Designing a minibinder against deoxyribose-phosphate aldolase

The starting design is a helical minibinder of 84 residues with no well-defined placement on its target, deoxyribose-phosphate aldolase from Clostridium botulinum. Every structure and every effect on binding described here is computed by a predictive model rather than measured.

Target sequence: MNNAEILKHVDHTLLKPVATWDDIKKICDESIEYNTASICIPACYISRIHETYGDKINICTVVGFPLGYSSTEGKIAETKQALADGANEIDMVINISDVKNKAYDKVTEEIRALKEVVGNKILKVIIETCYLTEEEKIAMCKAVTEAGADYIKTSTGFGTGGATLEDIKLFKKHIGPNVKIKAAGGVSTVEDLNMFINEGCDRLGTSRAVGLLKGEETQGY

Starting binder sequence: GLANLNALTAEDFERIRAAIQKGGKSGLEELLRELEAANPDGDDERIAAQIVIVKALIWKHDDGLLDNKDEMAEQLAFYQYLFQ

Each round is compared with the reference, meaning the best design so far.

Round 1. What happens on changing binder tryptophan 59 to alanine, removing a large ring from helix 3? Predicted binding stays about the same, and the replacement is dropped. Neither version has a reliable placement, so contacts cannot explain the result.

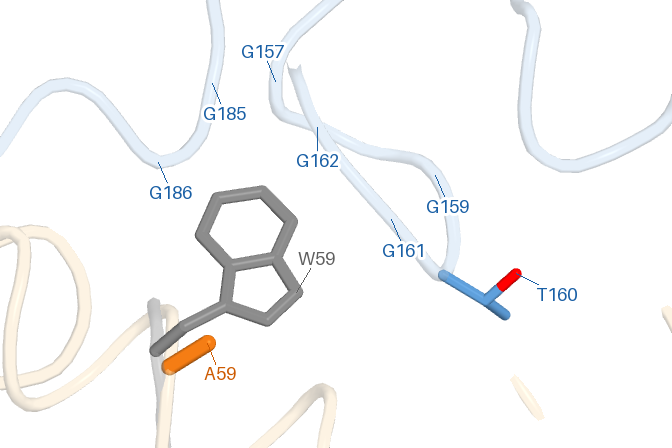
Tryptophan 59 to alanine is shown with the old side chain gray, the new one orange and target residues, including Thr160 and Gly186, blue. These views use one predicted model apiece and draw its polar contacts as dashes; the description keeps to bonds found in a majority of the models.

Round 2. Does it matter if the binder's opening loop is made less flexible by changing glycine 1 to valine? The model sees little difference. The binder still has no settled position, and Gly1 stays.

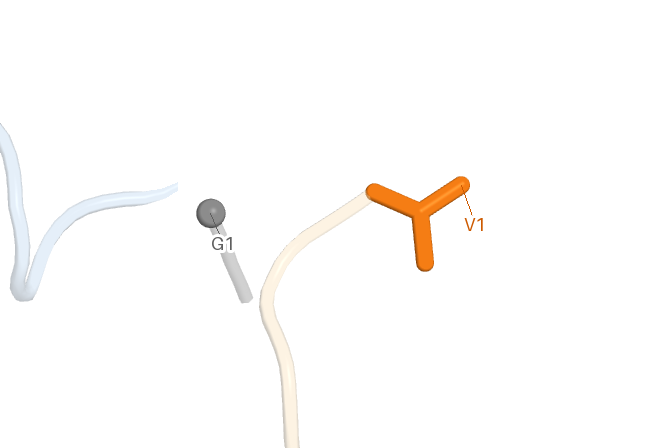
Glycine 1 to valine is shown with the old binder overlaid on the new pose and no target residue near enough to draw.

Round 3. How does the binder fare with two polar replacements, leucine 5 to arginine in the opening loop and tyrosine 79 to glutamine in helix 4? It performs about as before in silico. Its placement remains uncertain, and neither replacement is kept.

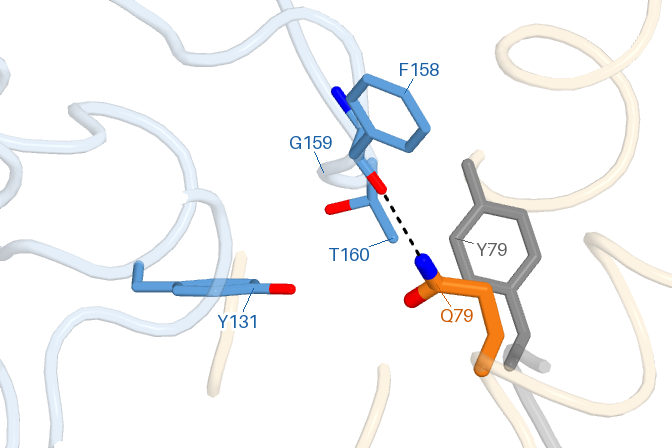
Tyrosine 79 to glutamine appears with target Tyr131, Phe158, Gly159 and Thr160.

Round 4. What follows from changing phenylalanine 83 to leucine, a smaller hydrophobic residue, in binder helix 4? Variant and reference fare equally poorly in the prediction. No dependable interface emerges, so Phe83 remains.

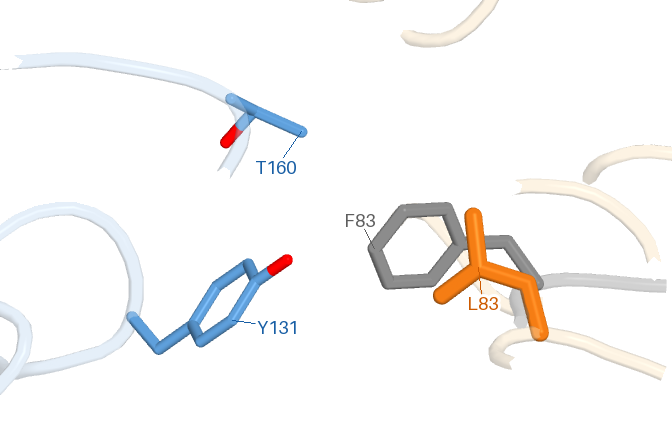
Phenylalanine 83 to leucine appears with target Tyr131 and Thr160.

Round 5. What does a positive charge do in binder helix 3, on changing valine 52 to lysine? By the model, binding is about as likely as before. There are no trustworthy contacts to interpret, and the reference stands.

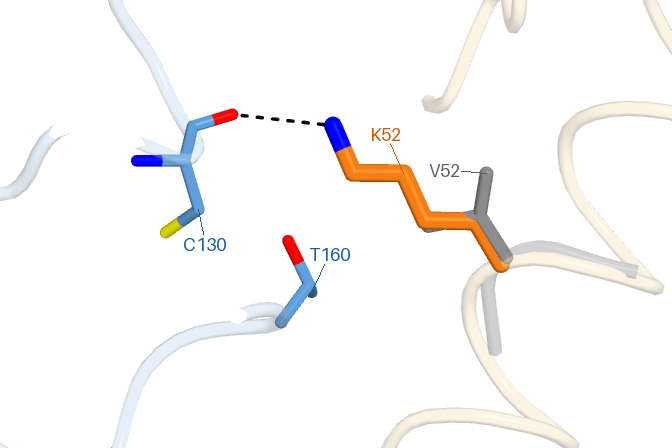
Valine 52 to lysine is drawn with target Cys130 and Thr160.

Round 6. How does the binder respond to a negative charge in its opening loop, from changing leucine 2 to aspartate? Its predicted prospects are just as poor. It again lacks a clear position, and Leu2 is retained.

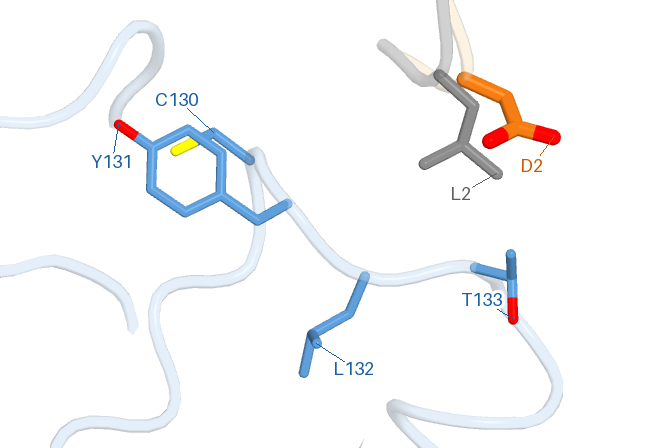
Leucine 2 to aspartate is drawn with target Cys130, Tyr131, Leu132 and Thr133.

Round 7. What comes of changing binder phenylalanine 83 to histidine, a smaller and more polar ring? The variant does as poorly as the reference in silico and is set aside. Like leucine here, histidine leaves the placement unresolved.

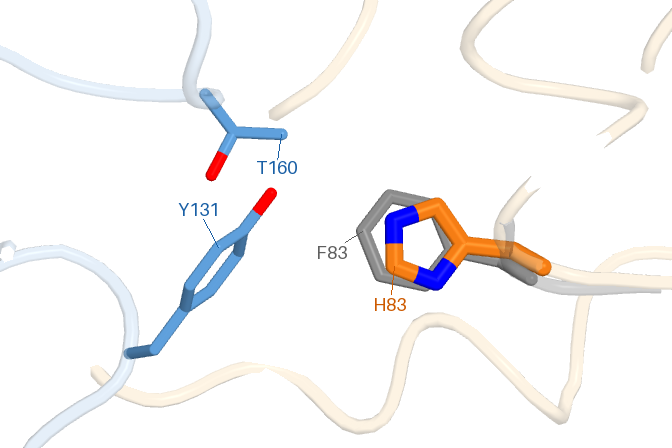
Phenylalanine 83 to histidine is shown with target Tyr131 and Thr160.

Round 8. What is the effect of changing lysine 60 to threonine in helix 3 of the still unplaced binder? The replacement is predicted to strengthen binding and enters the reference. The binder now takes a defined position, although Thr60 only grazes target Gly157. The benefit may therefore come from losing lysine, whose length or charge could be awkward beside this glycine-rich target loop.

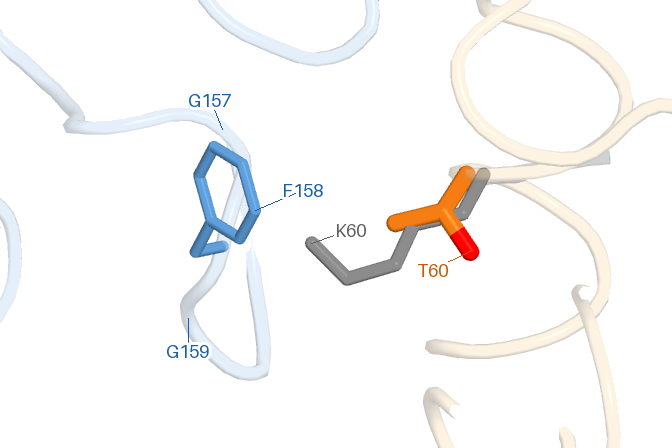
Lysine 60 to threonine is shown with target Gly157, Phe158 and Gly159.

Round 9. What happens on changing both tryptophan 59 to tyrosine and histidine 61 to tryptophan in binder helix 3? Trp59 lies against target Gly157, Thr160, Gly161, Gly162, Gly185 and Gly186 and hydrogen-bonds to the Thr160 backbone, while His61 just brushes target Arg208. The pair comes out behind in the prediction and is discarded. The defined placement is lost, perhaps through poorer coverage of the glycines or crowding near Arg208, but the two effects cannot be separated.

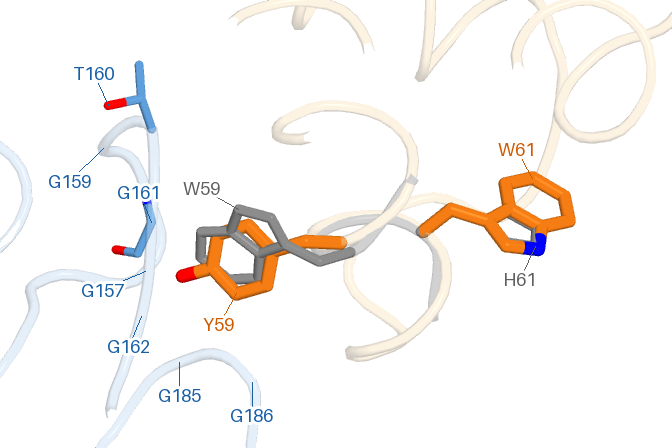
Tryptophan 59 to tyrosine and histidine 61 to tryptophan appear with target residues including Gly157, Thr160 and Gly186.

Round 10. Does anything follow from changing alanine 7 to isoleucine, at a binder loop position with no consistent target contact? The variant slightly outperforms the reference in silico and takes its place. Ile7 makes no lasting contact either, so the interface does not explain this small gain.

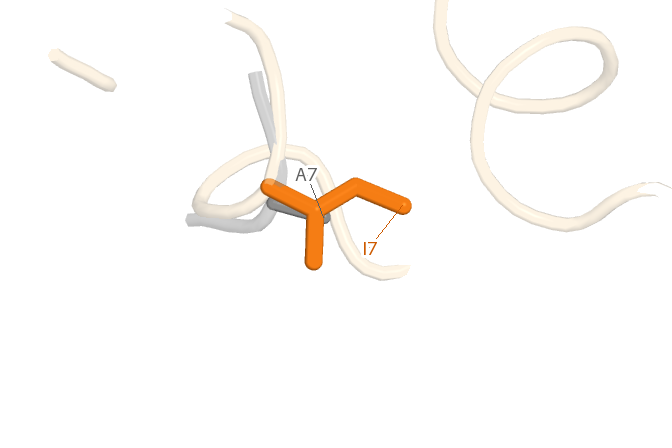
Alanine 7 to isoleucine is shown with no target residue close enough to draw.

Round 11. What results from changing binder tryptophan 59 to leucine, where the ring covers target Thr160 and five glycines? The prediction is roughly level, and the reference is unchanged. Leu59 rests only against target Gly186. Binder Glu71 loses its salt bridge to target Lys16, and the binder's Asp63 backbone loses its hydrogen bond to target Ser207. New backbone hydrogen bonds may compensate, linking binder Asp63 to target Arg208 and Tyr221, and binder Gly64 to target Gly220.

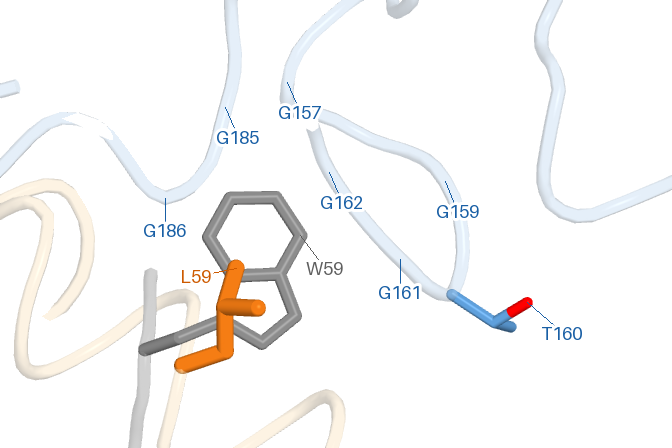
Tryptophan 59 to leucine appears with target residues including Thr160, Gly185 and Gly186.

Round 12. How does changing glutamine 75 to tyrosine play out, given that this residue of binder helix 4 hydrogen-bonds to the backbone of target Phe158? The variant is less likely to bind, by the model, and is not kept. It has no reliable placement, possibly because the rigid ring and its hydroxyl fit poorly where the flexible amide sits.

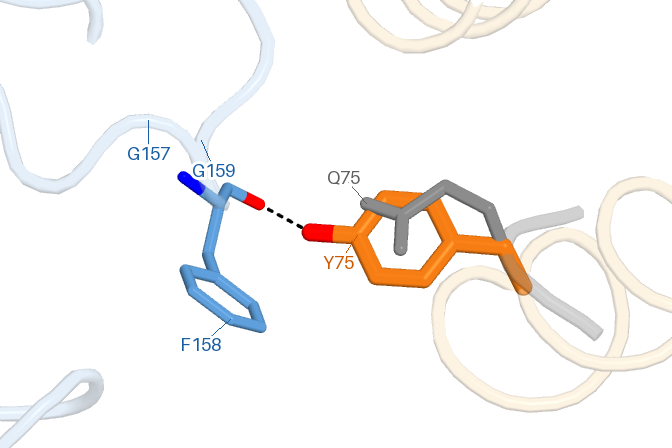
Glutamine 75 to tyrosine is drawn with target Gly157, Phe158 and Gly159.

Round 13. What happens on changing tryptophan 59 to arginine together with glutamine 75 to phenylalanine? Binder Trp59 covers the target's glycine-rich patch, and Gln75 bonds to the backbone of target Phe158. The pair comes out far ahead in the prediction and becomes the reference. Arg59 hydrogen-bonds to the target's Gly159 backbone and lies against Gly161 and Gly186, while Phe75 presses on Phe158. Binder Leu65 gains contact with target Lys16 and binder Tyr79 bonds to the Phe158 backbone, though binder Phe78 leaves target Leu67. Arginine plausibly suits exposed backbone carbonyls, and phenylalanine an aromatic neighbour, but neither can be credited alone.

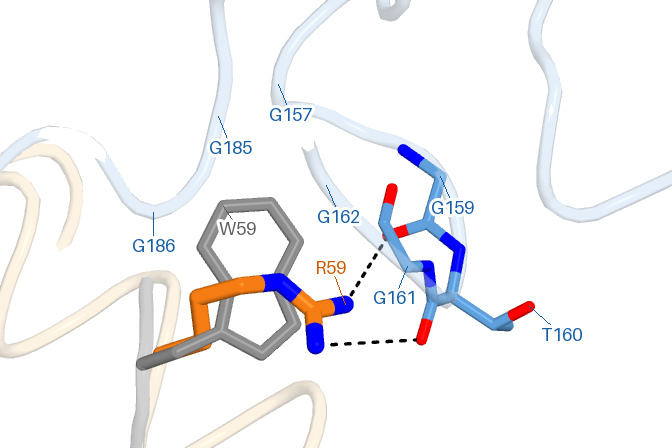
Tryptophan 59 to arginine is drawn with target residues including Gly159, Gly161 and Gly186.

Round 14. What does changing leucine 65 to tyrosine do, at a binder loop position nestled against target Lys16 and Phe158? It is predicted to weaken binding, so Leu65 stays. Tyr65 touches target Leu15 and Lys16 but not Phe158, and the hydrogen bonds from binder Arg59 to target Gly159 and from binder Tyr79 to target Phe158 disappear. The larger side chain may nudge the binder away from that loop.

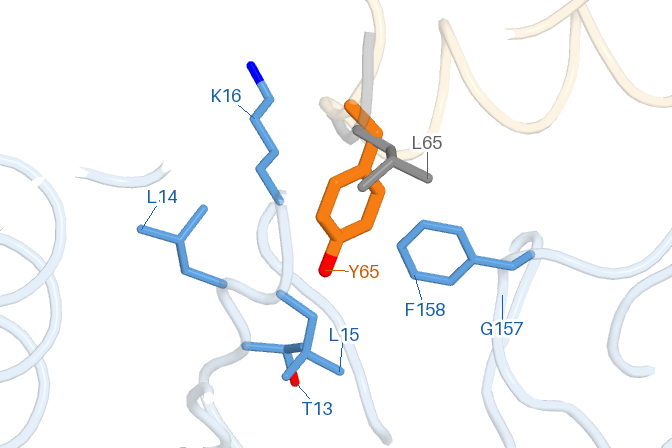
Leucine 65 to tyrosine is shown with target residues including Leu15, Lys16 and Phe158.

Round 15. How does the binder fare on changing leucine 65 to phenylalanine and phenylalanine 75 to tyrosine? Both existing residues touch target Phe158, and Leu65 also meets target Lys16. The variant underperforms by a wide margin in silico and is dropped. Phe65 keeps both contacts and adds target Pro17, while Tyr75 touches Phe158 and bonds to its backbone. However, binder Tyr79 loses its bond to that backbone, and binder Asp63 leaves target Gly185. The new hydroxyl may compete with Tyr79, or bulk at 65 may displace it, as seems possible in round 14.

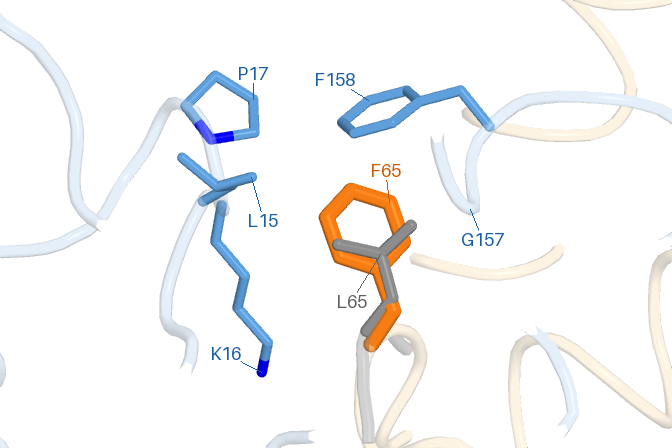
Leucine 65 to phenylalanine is shown with target residues including Lys16, Pro17 and Phe158.

Round 16. What comes of changing arginine 59 to tryptophan and leucine 65 to isoleucine? Binder Arg59 bonds to target Gly159 and touches Gly161 and Gly186, while Leu65 meets target Lys16 and Phe158. By the model, this variant is far less likely to bind, and the reference holds. Trp59 regains its contacts with the glycines and Thr160, but Ile65 touches only target Gly157. Binder Asp63 gains a bond to the target's Val187 backbone, and binder Phe78 returns to target Leu67. Meanwhile, binder Leu2 loses target Tyr131 and Leu132, and binder Leu5 loses Thr160. The binder seems to shift, and either replacement could be responsible.

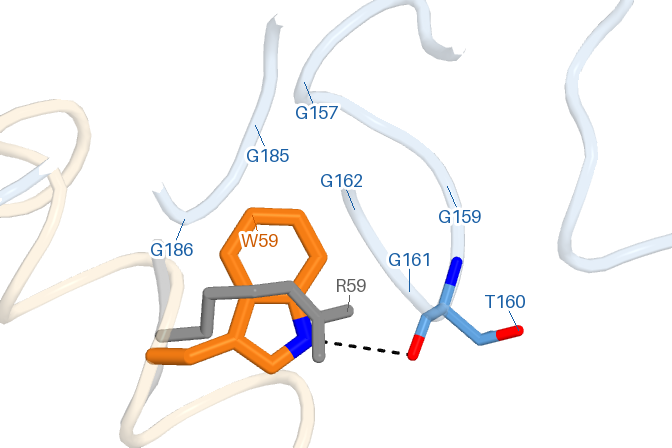
Arginine 59 to tryptophan appears with target residues including Gly157, Thr160 and Gly186.

The best design overall comes from round 13 and carries Ile7, Arg59, Thr60 and Phe75. It far outperforms the start in silico, although its predicted interface is only moderately certain.

Final binder sequence: GLANLNILTAEDFERIRAAIQKGGKSGLEELLRELEAANPDGDDERIAAQIVIVKALIRTHDDGLLDNKDEMAEFLAFYQYLFQ

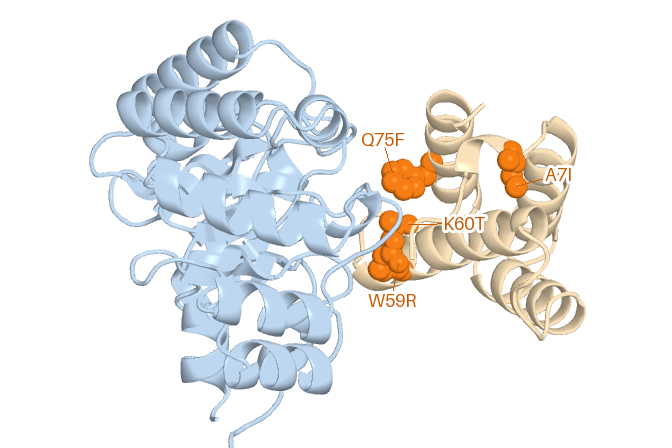
The whole final complex is shown with the target pale blue, the binder pale orange and side chains that differ from the start as orange spheres.

The predictions favor a binder that offers hydrogen bonds to the target's glycine-rich loops, where the backbone is accessible. Binder Arg59 bonds to target Gly159, Tyr79 to Phe158 and Gly159, and Asp63 to Gly186, while the binder backbone from His61 to Asp63 engages target Ser207 and Arg208. The acidic binder residues Asp67 and Glu71 pair with target Lys16.

Hydrophobic contacts complete the modelled interface. Binder Leu65 and Phe75 meet target Phe158, Leu2 and Phe83 meet target Tyr131, Leu82 meets target Leu67, and Leu5, Ala56, Tyr79 and Phe83 gather around target Thr160. Many of these positions are untested, or tested only before the binder has a defined placement, so their preferences remain tentative.

The best-supported choices in the predictions are a short threonine rather than lysine at binder position 60, arginine at 59 together with phenylalanine at 75, and leucine at 65. They argue against aromatic rings at 65, tyrosine at 75, and the pairings of Trp59 with Ile65 and Tyr59 with Trp61.